Researcher: One helical glutamate on this target, a PRD domain-containing protein from Selenomonas, touches both CDR1 and CDR3 of the starting nanobody.

The target is: MMLDAQFDVDMPEDEAGFIAMHLIDAQLDLKQPMADKILHLIEEISNIVRRTCGIEFDKDSLPYYRFVTHLKFFAQRMFSGVNPPQDDVDEEMEAMVQKKYQRAHECVEKIAAFLARKYRYAVSGDEQFYLMIHIAKIIRKSQE

The nanobody is: EVQLVESGGGLVQAGGSLRLSCVASGISLLRYSSAWYRQPPGNERDWVATILPTLTVYADSVKGRFTVSRDNAKNTLYLQMNSLEPEDTATYYCWDGKHAIWGQGTLVTVSS

Predicted starting complex, target first:
Amino acid sequence: MMLDAQFDVDMPEDEAGFIAMHLIDAQLDLKQPMADKILHLIEEISNIVRRTCGIEFDKDSLPYYRFVTHLKFFAQRMFSGVNPPQDDVDEEMEAMVQKKYQRAHECVEKIAAFLARKYRYAVSGDEQFYLMIHIAKIIRKSQE
Amino acid sequence: EVQLVESGGGLVQAGGSLRLSCVASGISLLRYSSAWYRQPPGNERDWVATILPTLTVYADSVKGRFTVSRDNAKNTLYLQMNSLEPEDTATYYCWDGKHAIWGQGTLVTVSS
């Protein structure tokens, strides 16, 4: 495995908080390992959407491109520890959208549960809202 | 204007139980994820549990011992902690998923 050879340093012993993550698969903070982590997460979330919503993606469609692009930026924030956006979306509007797009909402909850369990990441309300909108568009496209 | 206030921390002996509360004002806890985190002395903040509208997930270290619940009428998140161990000693924070806002924390000390 090439990851440890890149630094000539034992990463776990140099950083106490980093040790828990170092030796396997995605422990390094190099630009290439970050890109791999992001791509893997996009695949994991996409699989949840496909299976939960019972759809196949149209990978040539604009909704799919926008969904993947959104996931890329979402993953970058998550792995970098950057605070989620605080757009202060109106609660009445969010409730209305959740009721209208229940399949997308249920999918977002499964994504949130997955991220909490595997990545110890709590998805914010604004992040859930934006994911729900993208997934709702994916579901609509699949029904055309 | 948006606030989360944790309470219920204190000193408890190993094997004991404690219930933490997190009262929210200026937001509704009902529609979004909420979470508990903890920060052991001299360590980084670590995830404990997340509650979603239909699902609750726990860190492996607390699963089976801790239970998260919500009282929607009181806009309050609870953390019931049973079978406490010295390793559970930490400042416990609640977190609001709508605004990504933290409470001030409540200290739990578990003595041998």

How do they meet?

Modeller: All structures and binding changes here are computed predictions, not laboratory measurements. Numbering sequentially along each chain, that glutamate is Glu94, held by the binder's Tyr32 and Lys98. CDR2 lies against target Glu109, Ala112 and Ala113, while the framework meets target Arg117 and Arg120.

Researcher: What does p.Gly97Ala/p.Ile101Ser do in CDR3?

Modeller: It is predicted to be harmless but no help, so the start remains the working design. Binder Ala97 keeps glycine's backbone hydrogen bond to target Gly125 and adds contact with Ser124. Binder Ser101 loses a glancing touch on target Gln86, and contacts elsewhere disappear, including a salt bridge to target Asp126.

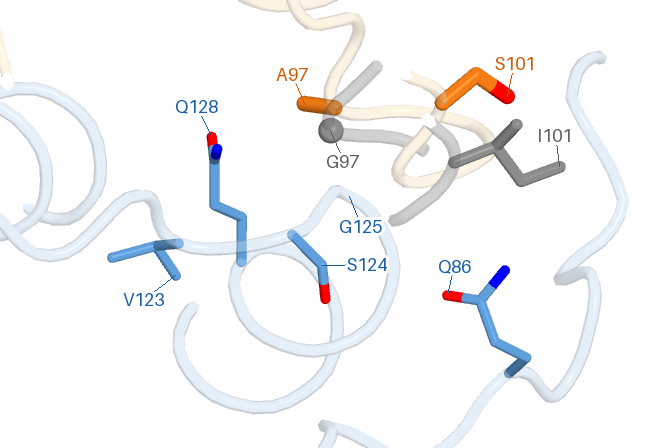
The p.Gly97Ala/p.Ile101Ser mutations near target Gln86, Ser124 and Gly125, with old side chains gray, new ones orange and target residues blue. In every panel, a dashed line is a polar contact in that particular model; the description keeps to bonds found in a majority of the models.

Researcher: And p.Ser28Thr/p.Tyr32Phe in CDR1?

Modeller: This is predicted to bind better and becomes the working design. Binder Phe32 still rests against target Glu94, without tyrosine's hydrogen bond, and position 28 stops grazing target Glu91. Elsewhere, binder Val57 and Asp60 engage target Arg117. Neither mutation can take the credit alone.

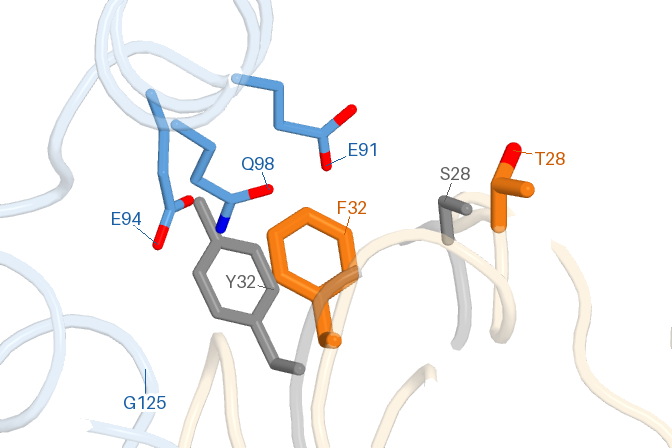
The p.Ser28Thr/p.Tyr32Phe mutations with target Glu91 and Glu94.

Researcher: What about p.Pro53Thr in CDR2?

Modeller: It is expected to enhance affinity and is kept. Proline lies against target His105 and Glu109. Threonine retains the histidine contact and hydrogen-bonds to the glutamate through both backbone and side chain. Proline has neither an amide hydrogen nor a hydroxyl to donate, which probably explains the gain.

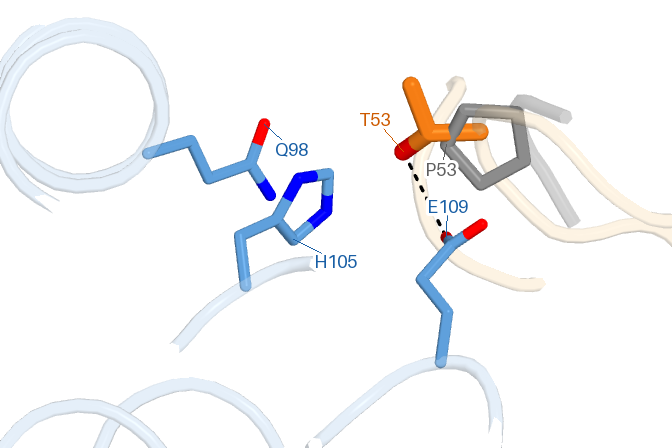
The p.Pro53Thr mutation beside target His105 and Glu109.

Researcher: How does p.Phe32Arg/p.Leu52Tyr fare?

Modeller: That design is predicted to bind far worse and is dropped. Binder Arg32 trades packing against target Glu94, Ala95 and Gln98 for a salt bridge to Glu91. In CDR2, Tyr52 keeps leucine's contacts and adds hydrogen bonds to the target backbone at Ala112 and Ala113. However, contacts with target Val123 and Arg120 are lost, so the new side chains may disturb the wider fit.

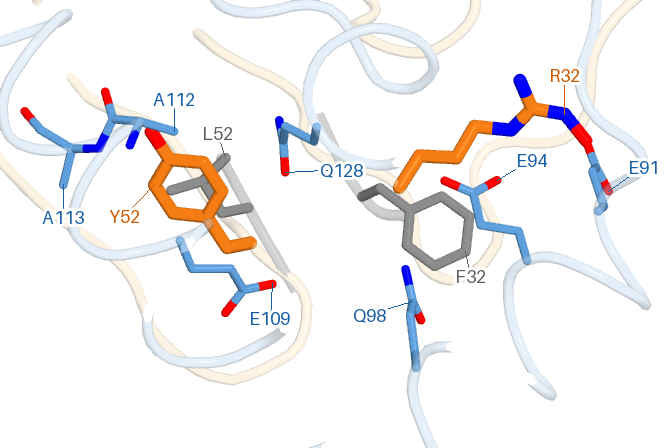
The p.Phe32Arg/p.Leu52Tyr mutations with target Glu91, Ala112 and Ala113.

Researcher: And p.Phe32Leu/p.Lys98Asn?

Modeller: Predicted binding is about the same, and the working design stands. Binder Leu32 only skims the helix that phenylalanine covers. Binder Asn98 gives up lysine's salt bridges to target Glu94 and Asp126 and its hydrogen bond to the Val89 backbone. The contacts don't explain this tolerance.

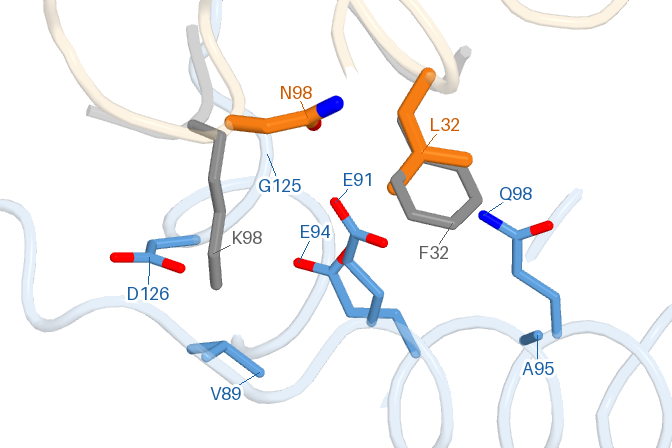
The p.Phe32Leu/p.Lys98Asn mutations near target Val89, Glu94 and Asp126.

Researcher: What comes of p.Phe32Tyr/p.Leu55Glu?

Modeller: Affinity is expected to hold steady, and neither mutation is kept. Binder Tyr32 regains its hydrogen bond to target Glu94. In CDR2, Glu55 swaps leucine's contact with target Glu109 for a salt bridge to Arg117. Such polar bonds may only repay the cost of shedding water.

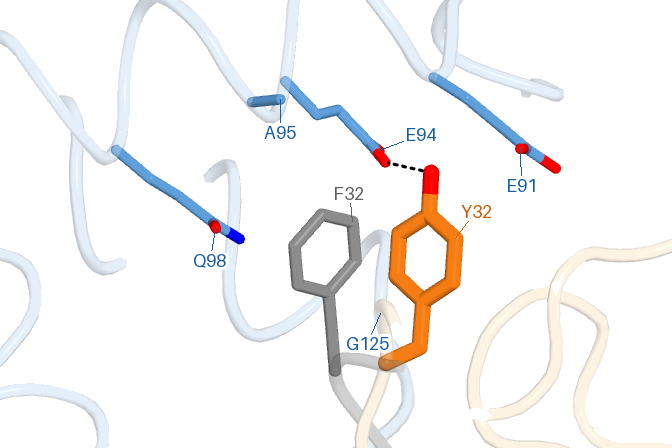
The p.Phe32Tyr mutation beside target Glu91 and Glu94.

Researcher: What about p.Phe32Ile/p.Thr53Ile?

Modeller: This is expected to be a weaker binder and is set aside. Binder Ile32 stays on target Glu94 but shifts from Ala95 and Gln98 to Gly125 and Gln128. Binder Ile53 keeps the backbone bond to target Glu109 but lacks the hydroxyl bond. That loss plausibly contributes, though the mutations can't be separated.

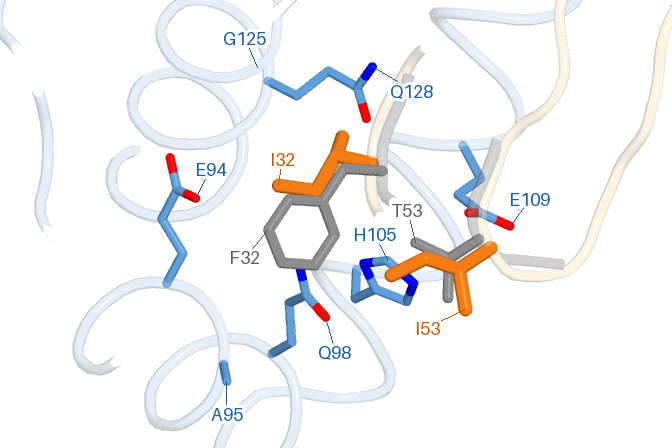
The p.Phe32Ile/p.Thr53Ile mutations with target Glu94, His105 and Glu109.

Researcher: And p.Lys98Arg?

Modeller: It is predicted to be harmless, without displacing the working design. Arginine leans on target Glu91 and abandons lysine's bonds to target Val89, Glu94 and Asp126. As with asparagine, this suggests those bonds are dispensable.

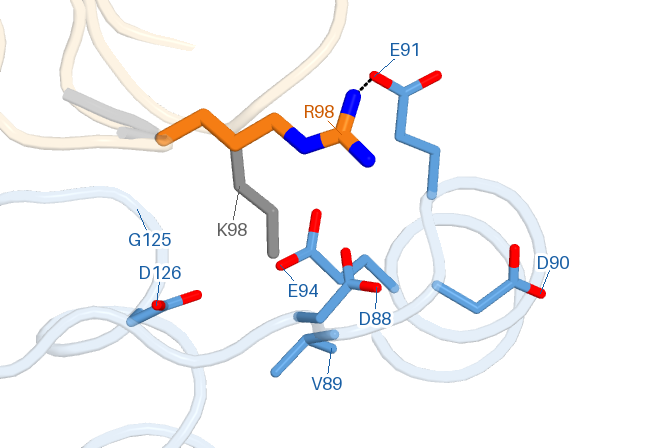
The p.Lys98Arg mutation among target Val89, Glu91, Glu94 and Asp126.

Researcher: How about p.Arg31Asn/p.Thr54Ala?

Modeller: The pair is predicted to be harmful and is discarded. Binder position 31 makes only a faint contact before and after. Binder Ala54 retains the backbone bond to target Glu109 but loses threonine's side-chain bond, a likely cause that this pairing doesn't isolate.

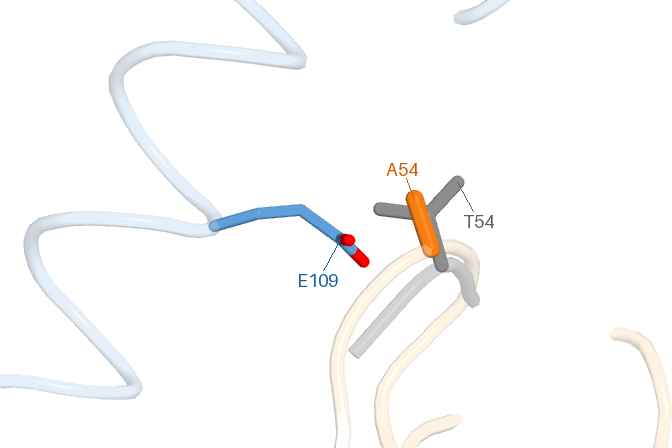
The p.Thr54Ala mutation beside target Glu109.

Researcher: What does p.Leu30Phe do in CDR1?

Modeller: It is predicted to be helpful and joins the working design. Leucine has no lasting contact, whereas phenylalanine reaches target Glu91, Glu94 and Gly125. Its flat ring probably suits the glutamates' carbon stems and the backbone that glycine leaves exposed.

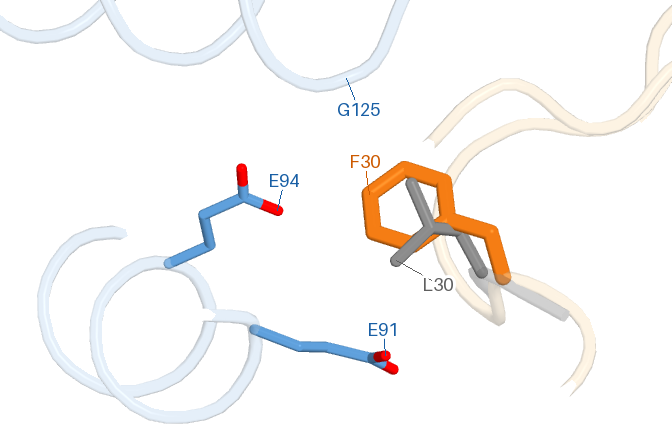
The p.Leu30Phe mutation with target Glu91, Glu94 and Gly125.

Researcher: And p.Phe32Pro?

Modeller: Little change in affinity is expected, so phenylalanine stays. Proline touches target Gly125 in place of Glu91, Glu94, Ala95 and Gln98, and the salt bridge to target Asp126 goes. Why this costs so little is unclear from the contacts.

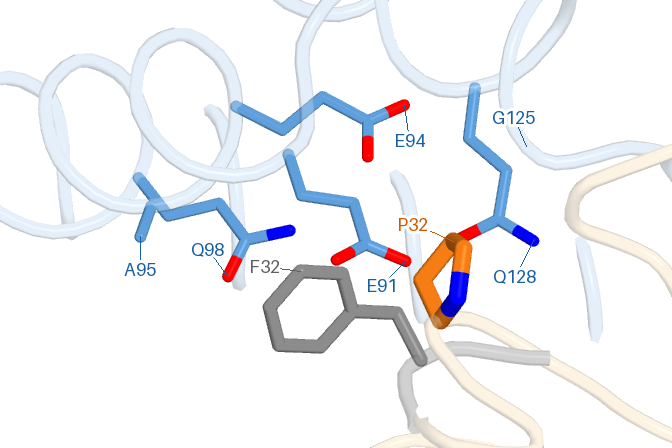
The p.Phe32Pro mutation near target Glu94, Gln98 and Gly125.

Researcher: What happens with p.Arg31Tyr?

Modeller: It is expected to reduce affinity and is rejected. In the current working design, binder Arg31 forms a salt bridge with target Glu91. Tyrosine lies against that glutamate and Ala95 but is uncharged, which likely suits this acidic patch less well.

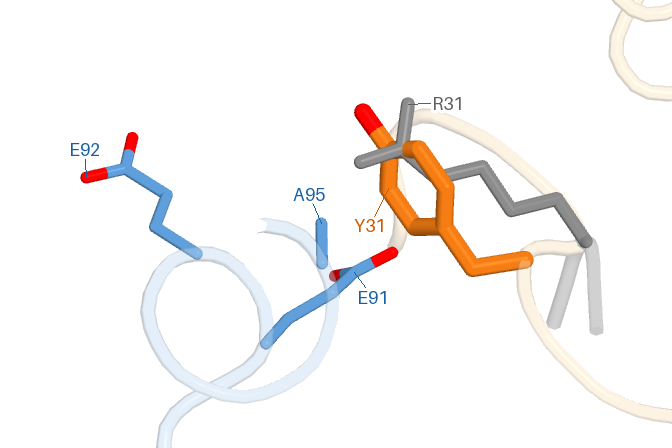
The p.Arg31Tyr mutation beside target Glu91, Glu92 and Ala95.

Researcher: And with p.Phe30Ile?

Modeller: A much weaker binder is expected, so phenylalanine is retained. Isoleucine loses the ring's contacts with target Glu91, Glu94 and Gly125, and binder Tyr37 loses its hydrogen bond to target Ala122. Like leucine, isoleucine seems to lack the necessary reach and shape, despite being hydrophobic.

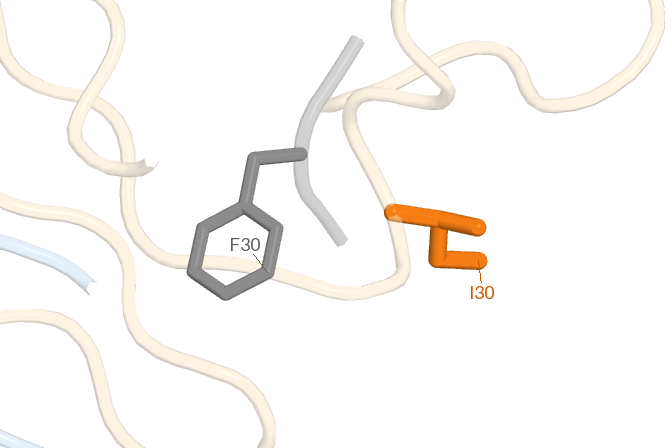
The p.Phe30Ile mutation, with the old binder overlaid on the new pose and no target residue close enough to draw.

Researcher: What about p.Phe32Leu alone?

Modeller: It is predicted to bind worse and isn't kept. Leucine holds target Glu94 but loses Glu91, Ala95 and Gln98. Lost packing can't be the whole explanation, since proline is tolerated here, as is leucine in the earlier paired design.

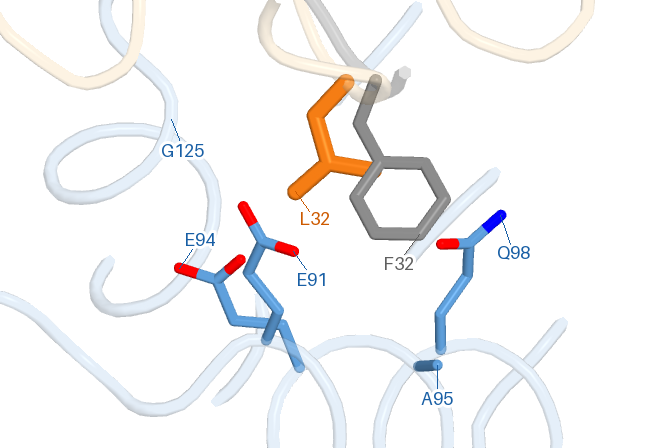
The p.Phe32Leu mutation with target Glu91, Glu94, Ala95 and Gln98.

Researcher: And p.Thr53Pro?

Modeller: The reversal is expected to reduce affinity sharply, so threonine stays. Proline still touches target His105 and Glu109, but threonine's hydrogen bonds vanish, as does binder Leu55's contact with that glutamate. This supports a preference for donors here.

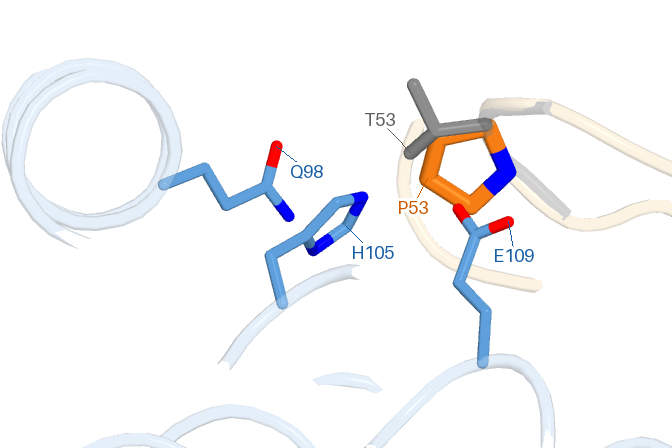
The p.Thr53Pro mutation beside target His105 and Glu109.

Researcher: Which design is best overall?

Modeller: The one carrying p.Ser28Thr/p.Leu30Phe/p.Tyr32Phe/p.Pro53Thr. It is predicted to bind far better than the start, with a confidently modelled interface.

Its sequence is: EVQLVESGGGLVQAGGSLRLSCVASGITLFRFSSAWYRQPPGNERDWVATILTTLTVYADSVKGRFTVSRDNAKNTLYLQMNSLEPEDTATYYCWDGKHAIWGQGTLVTVSS

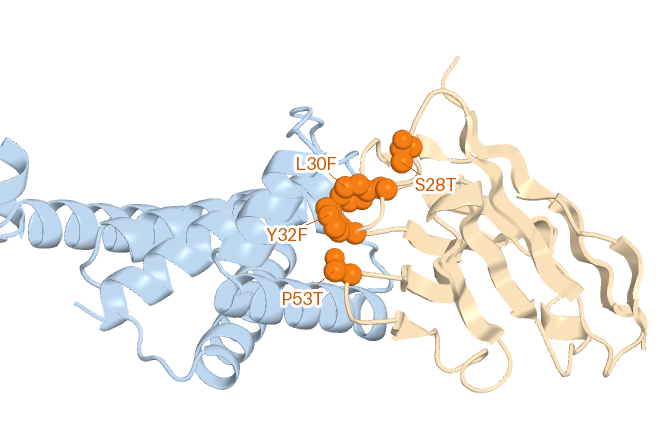
The final complex, with the target pale blue, the binder pale orange and the mutated side chains as orange spheres.

Researcher: What does this target want from a binder?

Modeller: The predictions favor hydrogen-bond donors around target Glu109, supplied by binder Thr53 and probably Thr54. Near target Glu91 and Glu94, they favor an aromatic ring at binder position 30 and arginine at 31. Phenylalanine suits binder position 32, though no simple rule emerges there, and 98 tolerates change. Binder Ser33, Asp46, Trp47 and Trp95 also carry the interface, but remain untested.

The predictions argue against binder proline at 53, aliphatic side chains at 30, tyrosine at 31, leucine alone at 32, and Arg32 combined with Tyr52.